Client: The target is aminodeoxychorismate lyase from Bacillaceae: MYISVNGQIVQDTEASISPYDHGFLYGLGLFETFAVRNDAIFLLDHHLARLNVSVQELGFEYVLTEDVVYRTVRKLLKKNDLQEAYIRWNVSAGIREIGLANEPFLDPQEIVYVKALPPLPAAAKSLVSLKLNRNSIEGNRRYKSHHYLNNVLAKKELGNQPNTEGLFYTAEGYAAEGIVSNLFFVKNGSVYTPSLETGILNGVTRQYVLAWCKKNRKKVEEGFYTKEELAQADEVFLTNAIQGIVAVHSVDHQSLASYTITEQLAKSYQLAIKMEERTGNE

The starting minibinder, 69 residues long, is: RKRSREDREKEKEEFVKEFIKFMEEYFEDMEKRLKRGDEDSEEFIERSLKIAEILLEEYLELYKKRFEN

Structure prediction before any mutation:
């Protein structure tokens, strides 16, 4: 597979990172994950906004633009003979001596990964409550960072079950997010999702759903919800930038029977992707 | 970006064709589900047509955003 390292297209087997990169030493790195379909990236502006705010807050001298993304992604698609792809856009702090210092990182390292994109719609999932809690945020917000020990341990607890997602709770007992997804549920026609104050990632697809609800006059609330409240839901669905809107057929082995709002939302999401505008074409 | 009037009209036509194709696939799936008999036909048809109405409204907004603003 060909990847990009600091703007250069190389074979993944020929790529290397410095042992002094603080992304490696201290987990100081950020990433975005998105799909490219029909030469377009859905909600790329949201992905860029999240990454660019995060790099500024962490003191990386780095900014990413739509033009750079489309040029790099088009080269990677051509070189790998792909028409669509899963993209991981990764920015690590870069090389510095061992130790912690407050100076900005002047030479961040950029690596862009490519792999095959799974088809839409994604298969419905079982949702299982995790015993391991979601850790607290470590800064101004949940960063999409290399600090993935919490997720790795959660995946180990969940095990290798097909079409299954684990649900984190906060230490206080409130529903938070999945290992790789945001959580939504529906009760009596109203849509609910955990508040960002629970310490979750503000997912790009989560933002799409919130906007969709307002536009379609669906009552939507962001809040703090218990396991018992989730158990009373009429519908449950998960979101991420790769799988889109993922229906949940059971929560803790209790079946769900309704998918009315979930189906509407999934069709709207599919239409939006199909009609996606290409921007940054020069 | 400076595009000719002809290029703009071709983009509009392609945008409409993609929507038509999307809706054809939607209605083909609806027909298949009706033939399977898994659902109450009257309720399923009404729900499915409501979704189609929403999709049309969303398409019209996407069209305006792309070509009128």
């Amino acid at each position: 597979m060909y990847i990009s390292v600091n703007g250069q297209i190389v074979q993944d087997t020929e790529a290397s990172i410095s042992p002094y990169d603080h992304g490696f030493l201290y987990g100081l790195g950020l990433f975005e994950t998105f799909a490219v379909r029909n030469d377009a990236i859905f909600l790329l502006d949201h992905h860029l906004a999240r990454l660019n705010v995060s790099v500024q807050e962490l003191g990386f001298e780095y900014v990413l633009t739509e033009d750079v993304v489309y040029r790099t992604v088009r080269k990677l698609l051509k070189k790998n003979d792909l028409q669509e792809a899963y993209i991981r856009w990764n920015v690590s702090a870069g090389i510095r001596e061992i130790g912690l210092a407050n100076e900005p990182f002047l030479d961040p390292q950029e690596i862009v990964y490519v792999k095959a994109l799974p088809p839409l719609p994604a298969a419905a999932k079982s949702l299982v409550s995790l015993k391991l809690n979601r850790n607290s945020i470590e800064g101004n917000r949940r960063y999409k960072s290399h600090h993935y020990l919490n997720n790795v341990l959660a995946k180990k607890e969940l095990g290798n079950q097909p079409n299954t997602e684990g649900l984190f709770y906060t230490a206080e007992g409130y529903a938070a997010e999945g290992i790789v997804s945001n959580l939504f549920f529906v009760k009596n026609g109203s849509v609910y999702t955990p508040s960002l104050e629970t310490g979750i990632l503000n997912g790009v697809t989560r933002q799409y759903v919130l906007a969709w609800c307002k536009k379609n006059r669906k009552k939507v609330e962001e809040g703090f919800y218990t396991k018992e409240e989730l158990a009373q839901a009429d519908e449950v669905f998960l979101t991420n930038a790769i799988q889109g809107i993922v229906a949940v057929h059971s929560v803790d082995h209790q079946s769900l029977a309704s998918y009315t709002i979930t189906e509407q939302l999934a069709k709207s999401y599919q239409l939006a992707i199909k009609m996606e505008e290409r921007t940054g074409n020069e | 970006r400076k595009r000719s009037r002809e290029d703009r009209e071709k983009e509009k036509e392609e945008f409409v064709k993609e929507f038509i194709k999307f809706m054809e696939e939607y209605f083909e799936d609806m027909e298949k589900r009706l033939k399977r008999g898994d659902e109450d036909s009257e309720e399923f048809i009404e729900r499915s047509l409501k979704i189609a109405e929403i999709l049309l409204e969303e398409y019209l907004e996407l069209y305006k955003k792309r070509f009128e603003n």

Where do they meet?

Consultant: Two binder helices lie against a mostly helical site, centered on the target's Thr260 to Met275 stretch, with its Lys215 and Asn216 alongside. Every structure and binding effect here is computed, not measured.

Client: The first round changes the binder's glutamate 61 to aspartate and leucine 62 to methionine, both in helix 2. What happens?

Consultant: Predicted binding is stronger, so this becomes the parent sequence. Asp61 keeps the salt bridge to the target's Lys215. Leu62 touched only the target's Met275, while the longer, flexible Met62 also reaches Leu271. That may fill the hydrophobic patch better, though neither mutation is tested alone.

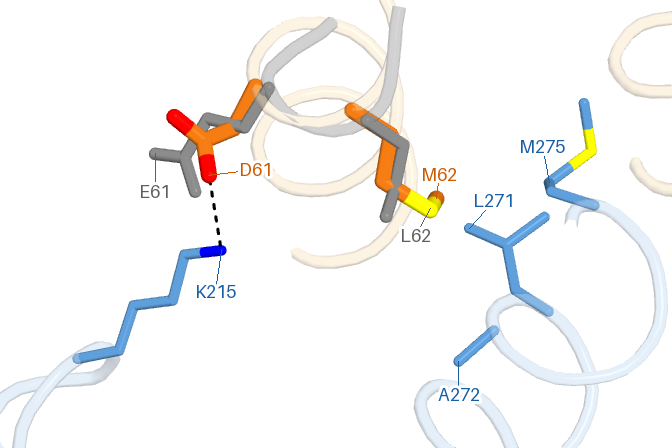
Leucine 62 to methionine and glutamate 61 to aspartate, with old side chains gray, new ones orange, and target Lys215, Leu271 and Met275 blue. The close-ups each come from a single predicted structure, whose polar contacts are dashed; the description keeps to bonds found in a majority of the models.

Client: What about phenylalanine 15 to tyrosine, lysine 21 to glutamine and arginine 33 to glutamate, in helix 1?

Consultant: The variant scores level with the parent sequence, which stays. Tyr15 still rests on the target's Met275 but leaves Thr279, and Gln21, previously without a steady partner, grazes Lys274. Position 33 loses its salt bridge to the target's Glu263, which therefore looks dispensable.

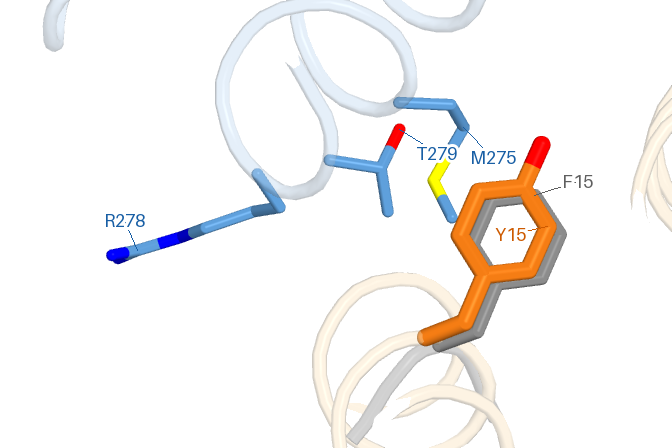
Phenylalanine 15 to tyrosine, with target Met275, Arg278 and Thr279.

Client: And glutamate 18 to lysine and phenylalanine 19 to methionine in helix 1, with aspartate 61 to glutamine?

Consultant: The modelled interaction gets weaker. Salt bridges to the target's Lys274 and Lys215 both disappear, and Lys18's new hydrogen bonds to the target backbone apparently fail to compensate. Met19 keeps the ring's contact with the target's Leu271, so the lost charge pairs are the likelier cause.

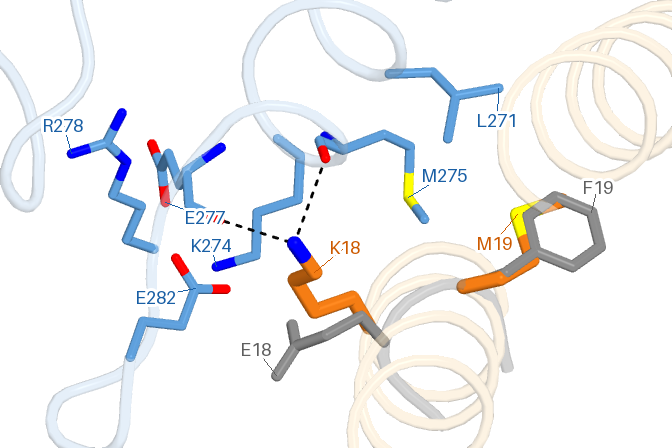
Glutamate 18 to lysine and phenylalanine 19 to methionine, with target Leu271, Lys274, Met275 and Glu277.

Client: Glutamate 14 to leucine in helix 1, with glutamate 58 to serine in helix 2?

Consultant: Predicted binding is essentially unchanged. Position 14 gives up only a faint contact with the target's Arg278. Glu58 hydrogen-bonded to the target's Trp212, Asn216 and Ser268, whereas little Ser58 just brushes Ser268 and Leu271. Those bonds may barely repay the cost of taking a charge out of water.

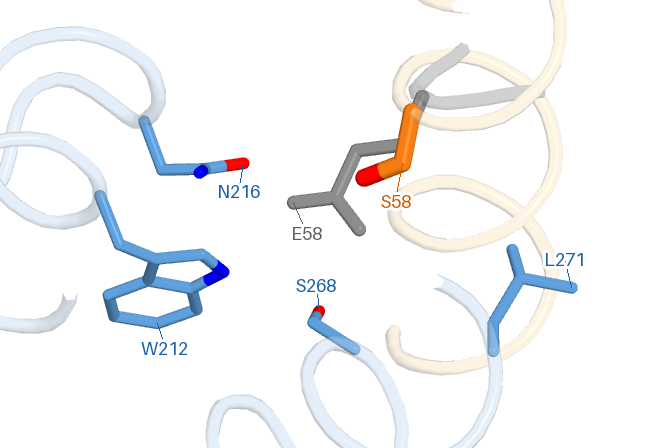
Glutamate 58 to serine, with target Trp212, Asn216, Ser268 and Leu271.

Client: How about phenylalanine 22 to methionine in helix 1, with glutamate 58 to leucine?

Consultant: This pair scores far below the parent sequence. No reliable bound arrangement emerges, so the new contacts are unknown. The Phe22 ring lay across the target's Gln270, Leu271 and Lys274, and Leu58 cannot hydrogen-bond as glutamate did. Either change could be responsible.

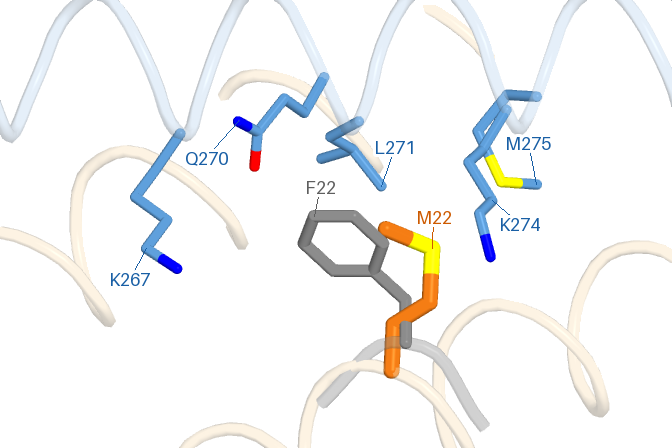
Phenylalanine 22 to methionine, with target Gln270, Leu271 and Lys274.

Client: What of phenylalanine 22 to glutamine, with leucine 55 to tyrosine in helix 2?

Consultant: Predicted binding is much weaker. Again the binder's placement is uncertain. Leu55 sat against the target's Lys267 and Leu271, where tyrosine may be too bulky, and polar glutamine is probably a poor substitute for the ring at 22.

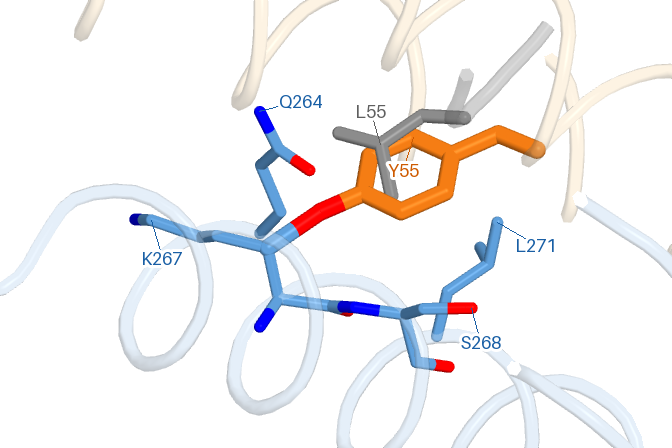
Leucine 55 to tyrosine, with target Gln264, Lys267, Ser268 and Leu271.

Client: Arginine 33 to glutamate, paired with glutamate 58 to phenylalanine?

Consultant: The combination is predicted to impair binding severely. Phe58 trades its hydrogen bonds for contact with the target's Ser268 and Ala272, and the salt bridges from binder positions 18 and 33 vanish. Since Glu33 was tolerated earlier, I suspect the large ring fits badly among the target's polar groups.

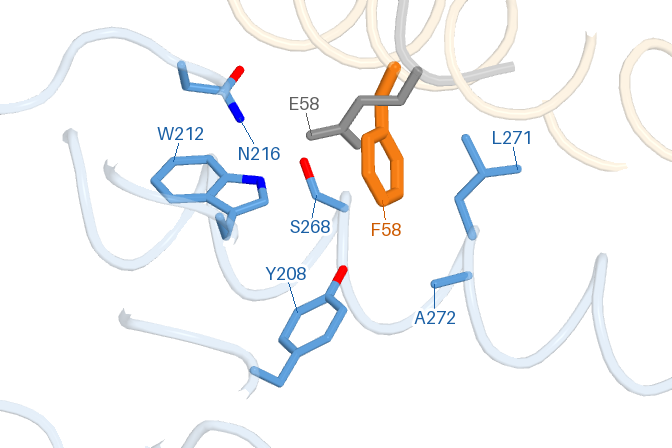
Glutamate 58 to phenylalanine, with target Trp212, Asn216, Ser268 and Ala272.

Client: And phenylalanine 15 to glutamate, with arginine 66 to threonine near the end of helix 2?

Consultant: The modelled interaction gets much weaker. Glu15 pairs with the target's Arg278 but abandons Met275. Thr66 loses arginine's hydrogen bond to the target's Thr279 and salt bridge to Glu282, and the binder's Glu18 lets go of Lys274. One new charge pair seems a poor exchange for all that.

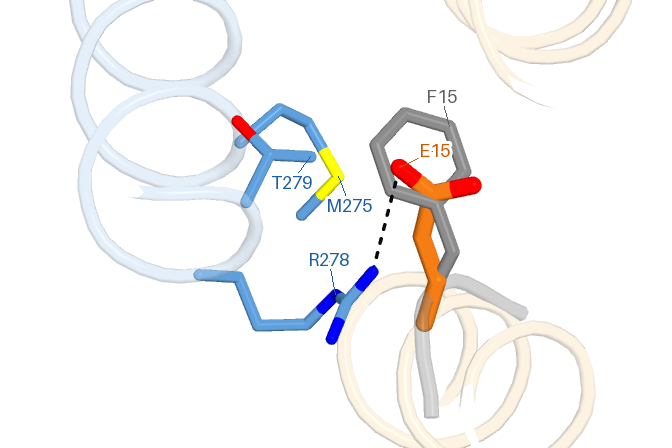
Phenylalanine 15 to glutamate, with target Met275, Arg278 and Thr279.

Client: What about glutamate 58 to glutamine, tyrosine 59 to phenylalanine and arginine 66 to lysine, all in helix 2?

Consultant: Together they are predicted to improve binding, and all three enter the parent sequence. Gln58 leaves the target's Trp212 and Asn216, hydrogen-bonds to both the backbone and side chain of Ser268, and leans on Leu271. Its neutral amide can donate hydrogen bonds, unlike a carboxylate. Phe59 stays on the target's Met275 without the hydroxyl, and Lys66 switches to Glu277. Their separate contributions are unknown.

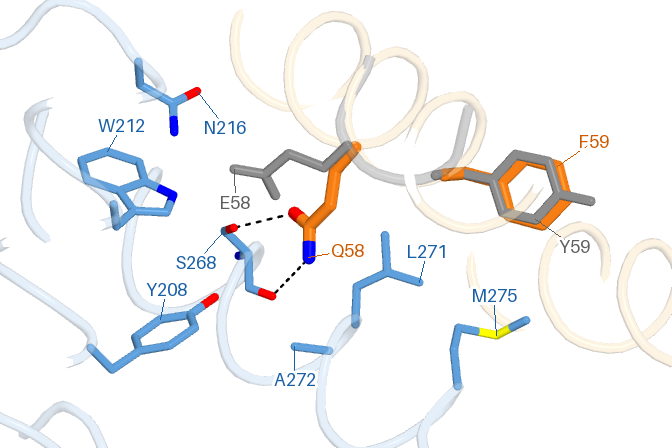
Glutamate 58 to glutamine and tyrosine 59 to phenylalanine, with target Ser268, Leu271 and Met275.

Client: Arginine 47 to aspartate, leucine 56 to valine and leucine 60 to isoleucine, also in helix 2?

Consultant: The variant scores about the same, so it is not kept. Asp47 only skims the target's Thr260, where arginine rested, and positions 56 and 60 have no lasting target contact before or after. The binder's Lys66 also loses its salt bridge at no evident cost.

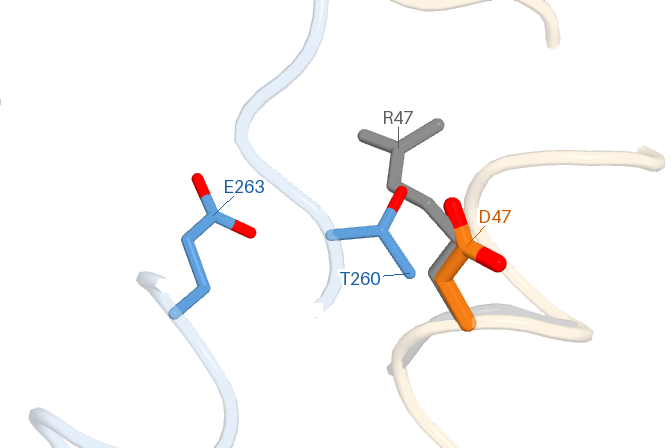
Arginine 47 to aspartate, with target Thr260 and Glu263.

Client: How do phenylalanine 19 to glutamine and isoleucine 51 to glutamate, in helix 2, fare?

Consultant: Predicted binding is far weaker. The complex has no trustworthy geometry, so I can only infer why. Gln19 removes a hydrophobic partner for the target's Leu271. Ile51 nestled against the target's Glu263, Gln264 and Lys267, and an acid there might be repelled by Glu263.

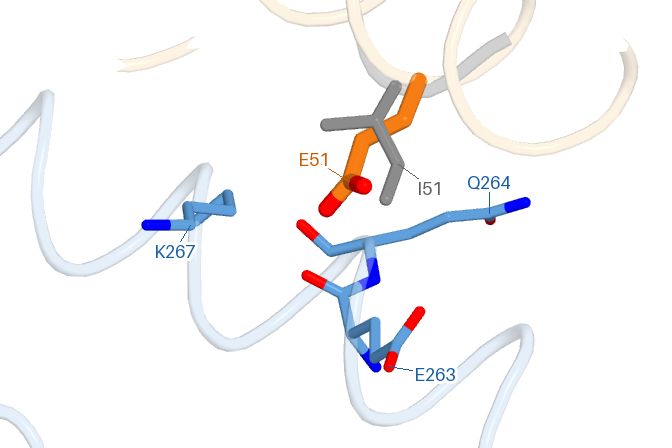
Isoleucine 51 to glutamate, laid onto the earlier design's pose, with target Glu263, Gln264 and Lys267.

Client: Lysine 12 to methionine in helix 1, with phenylalanine 15 to tyrosine?

Consultant: The modelled interaction holds steady. Neither residue at 12 engages the target. Tyr15 keeps the target's Met275 and adds Arg278, with no apparent benefit.

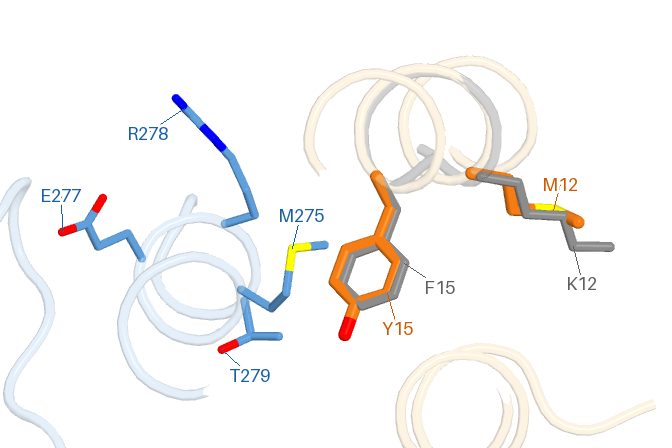
Phenylalanine 15 to tyrosine and lysine 12 to methionine, with target Met275 and Arg278.

Client: And phenylalanine 15 to tyrosine with glutamate 43 to glutamine, in helix 2?

Consultant: This one scores on a par with the parent sequence. Position 43 stays clear of the target, and Tyr15 covers the target's Met275 as phenylalanine does. Either aromatic ring seems to serve.

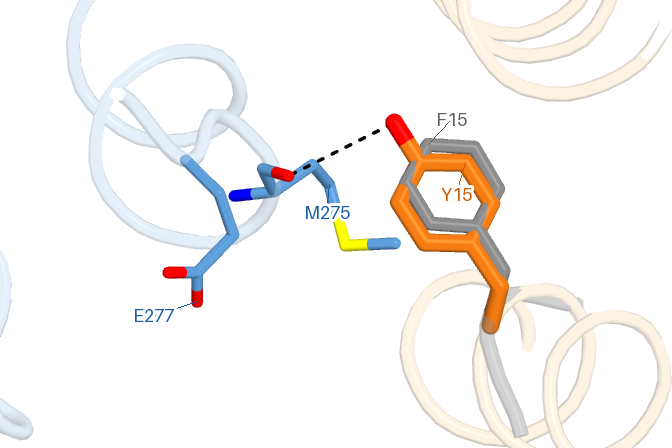
Phenylalanine 15 to tyrosine, with target Met275 and Glu277.

Client: What about isoleucine 51 to valine, glutamine 58 to glutamate and lysine 66 to methionine?

Consultant: These are predicted to impair binding sharply. The smaller Val51 loses the target's Glu263, Glu58 returns to its former hydrogen bonds, and Met66 swaps the Glu277 salt bridge for contact with Thr279. This fits a preference for neutral glutamine at 58, but these contacts do not fully explain so large a drop.

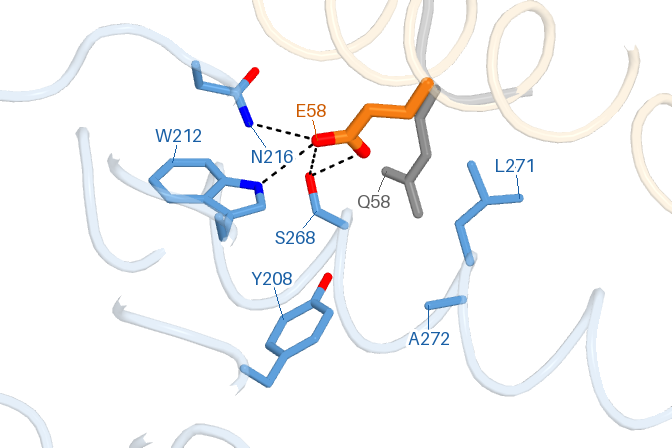
Glutamine 58 to glutamate, with target Trp212, Asn216 and Ser268.

Client: Serine 48 to threonine in helix 2, with isoleucine 51 to threonine?

Consultant: Predicted binding barely moves, and the parent sequence stands. Position 48 makes no steady target contact either way. Thr51 leaves the target's Glu263 and Lys267 but hydrogen-bonds to Gln264, perhaps offsetting the lost packing.

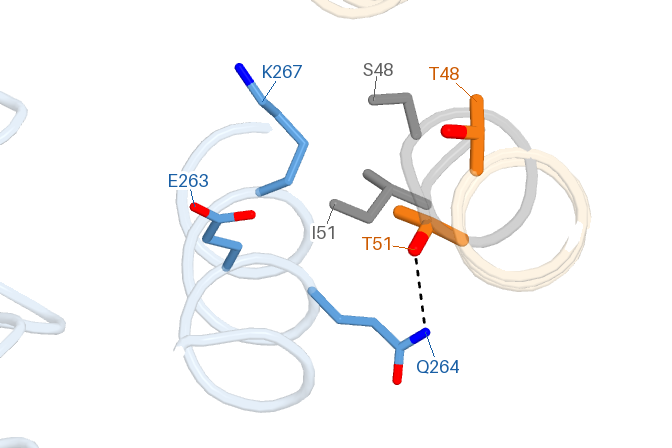
Isoleucine 51 to threonine and serine 48 to threonine, with target Glu263, Gln264 and Lys267.

Client: Which design comes out best overall?

Consultant: The one from round nine, carrying Gln58, Phe59, Asp61, Met62 and Lys66. It scores far above the start, with a confidently modelled interface: RKRSREDREKEKEEFVKEFIKFMEEYFEDMEKRLKRGDEDSEEFIERSLKIAEILLEQFLDMYKKKFEN

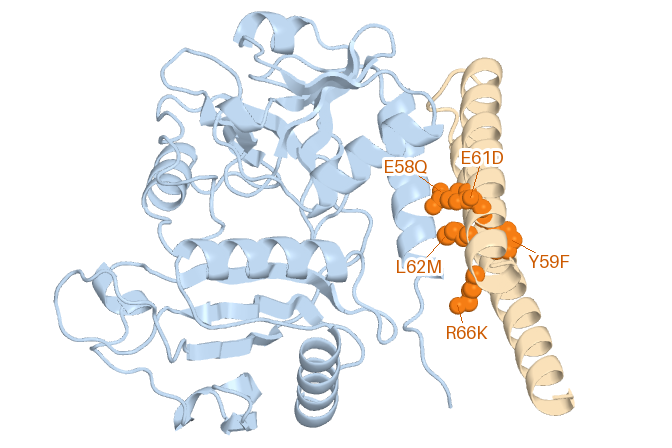
The whole final complex, target pale blue and binder pale orange, with side chains that differ from the start as orange spheres.

Client: So what does this target want from a binder?

Consultant: The predictions favor hydrophobic cover for the target's Leu271 and Met275, supplied by the binder's Phe19, Phe22, Leu55, Phe59, Met62 and an aromatic ring at 15. They favor glutamine at binder position 58, facing the target's Ser268, and isoleucine or threonine at 51, against Gln264. Acids at 18 and 61 complement the target's Lys274 and Lys215. A basic residue at 66 is a reasonable choice, though its salt bridge comes and goes, while 33 and 47 tolerate charge reversal.

Although the evidence comes from combined mutations, the predictions argue against bulky hydrophobic residues at 58, replacing Phe22, enlarging Leu55, putting acids at 15 or 51, and removing the acids that face those two target lysines.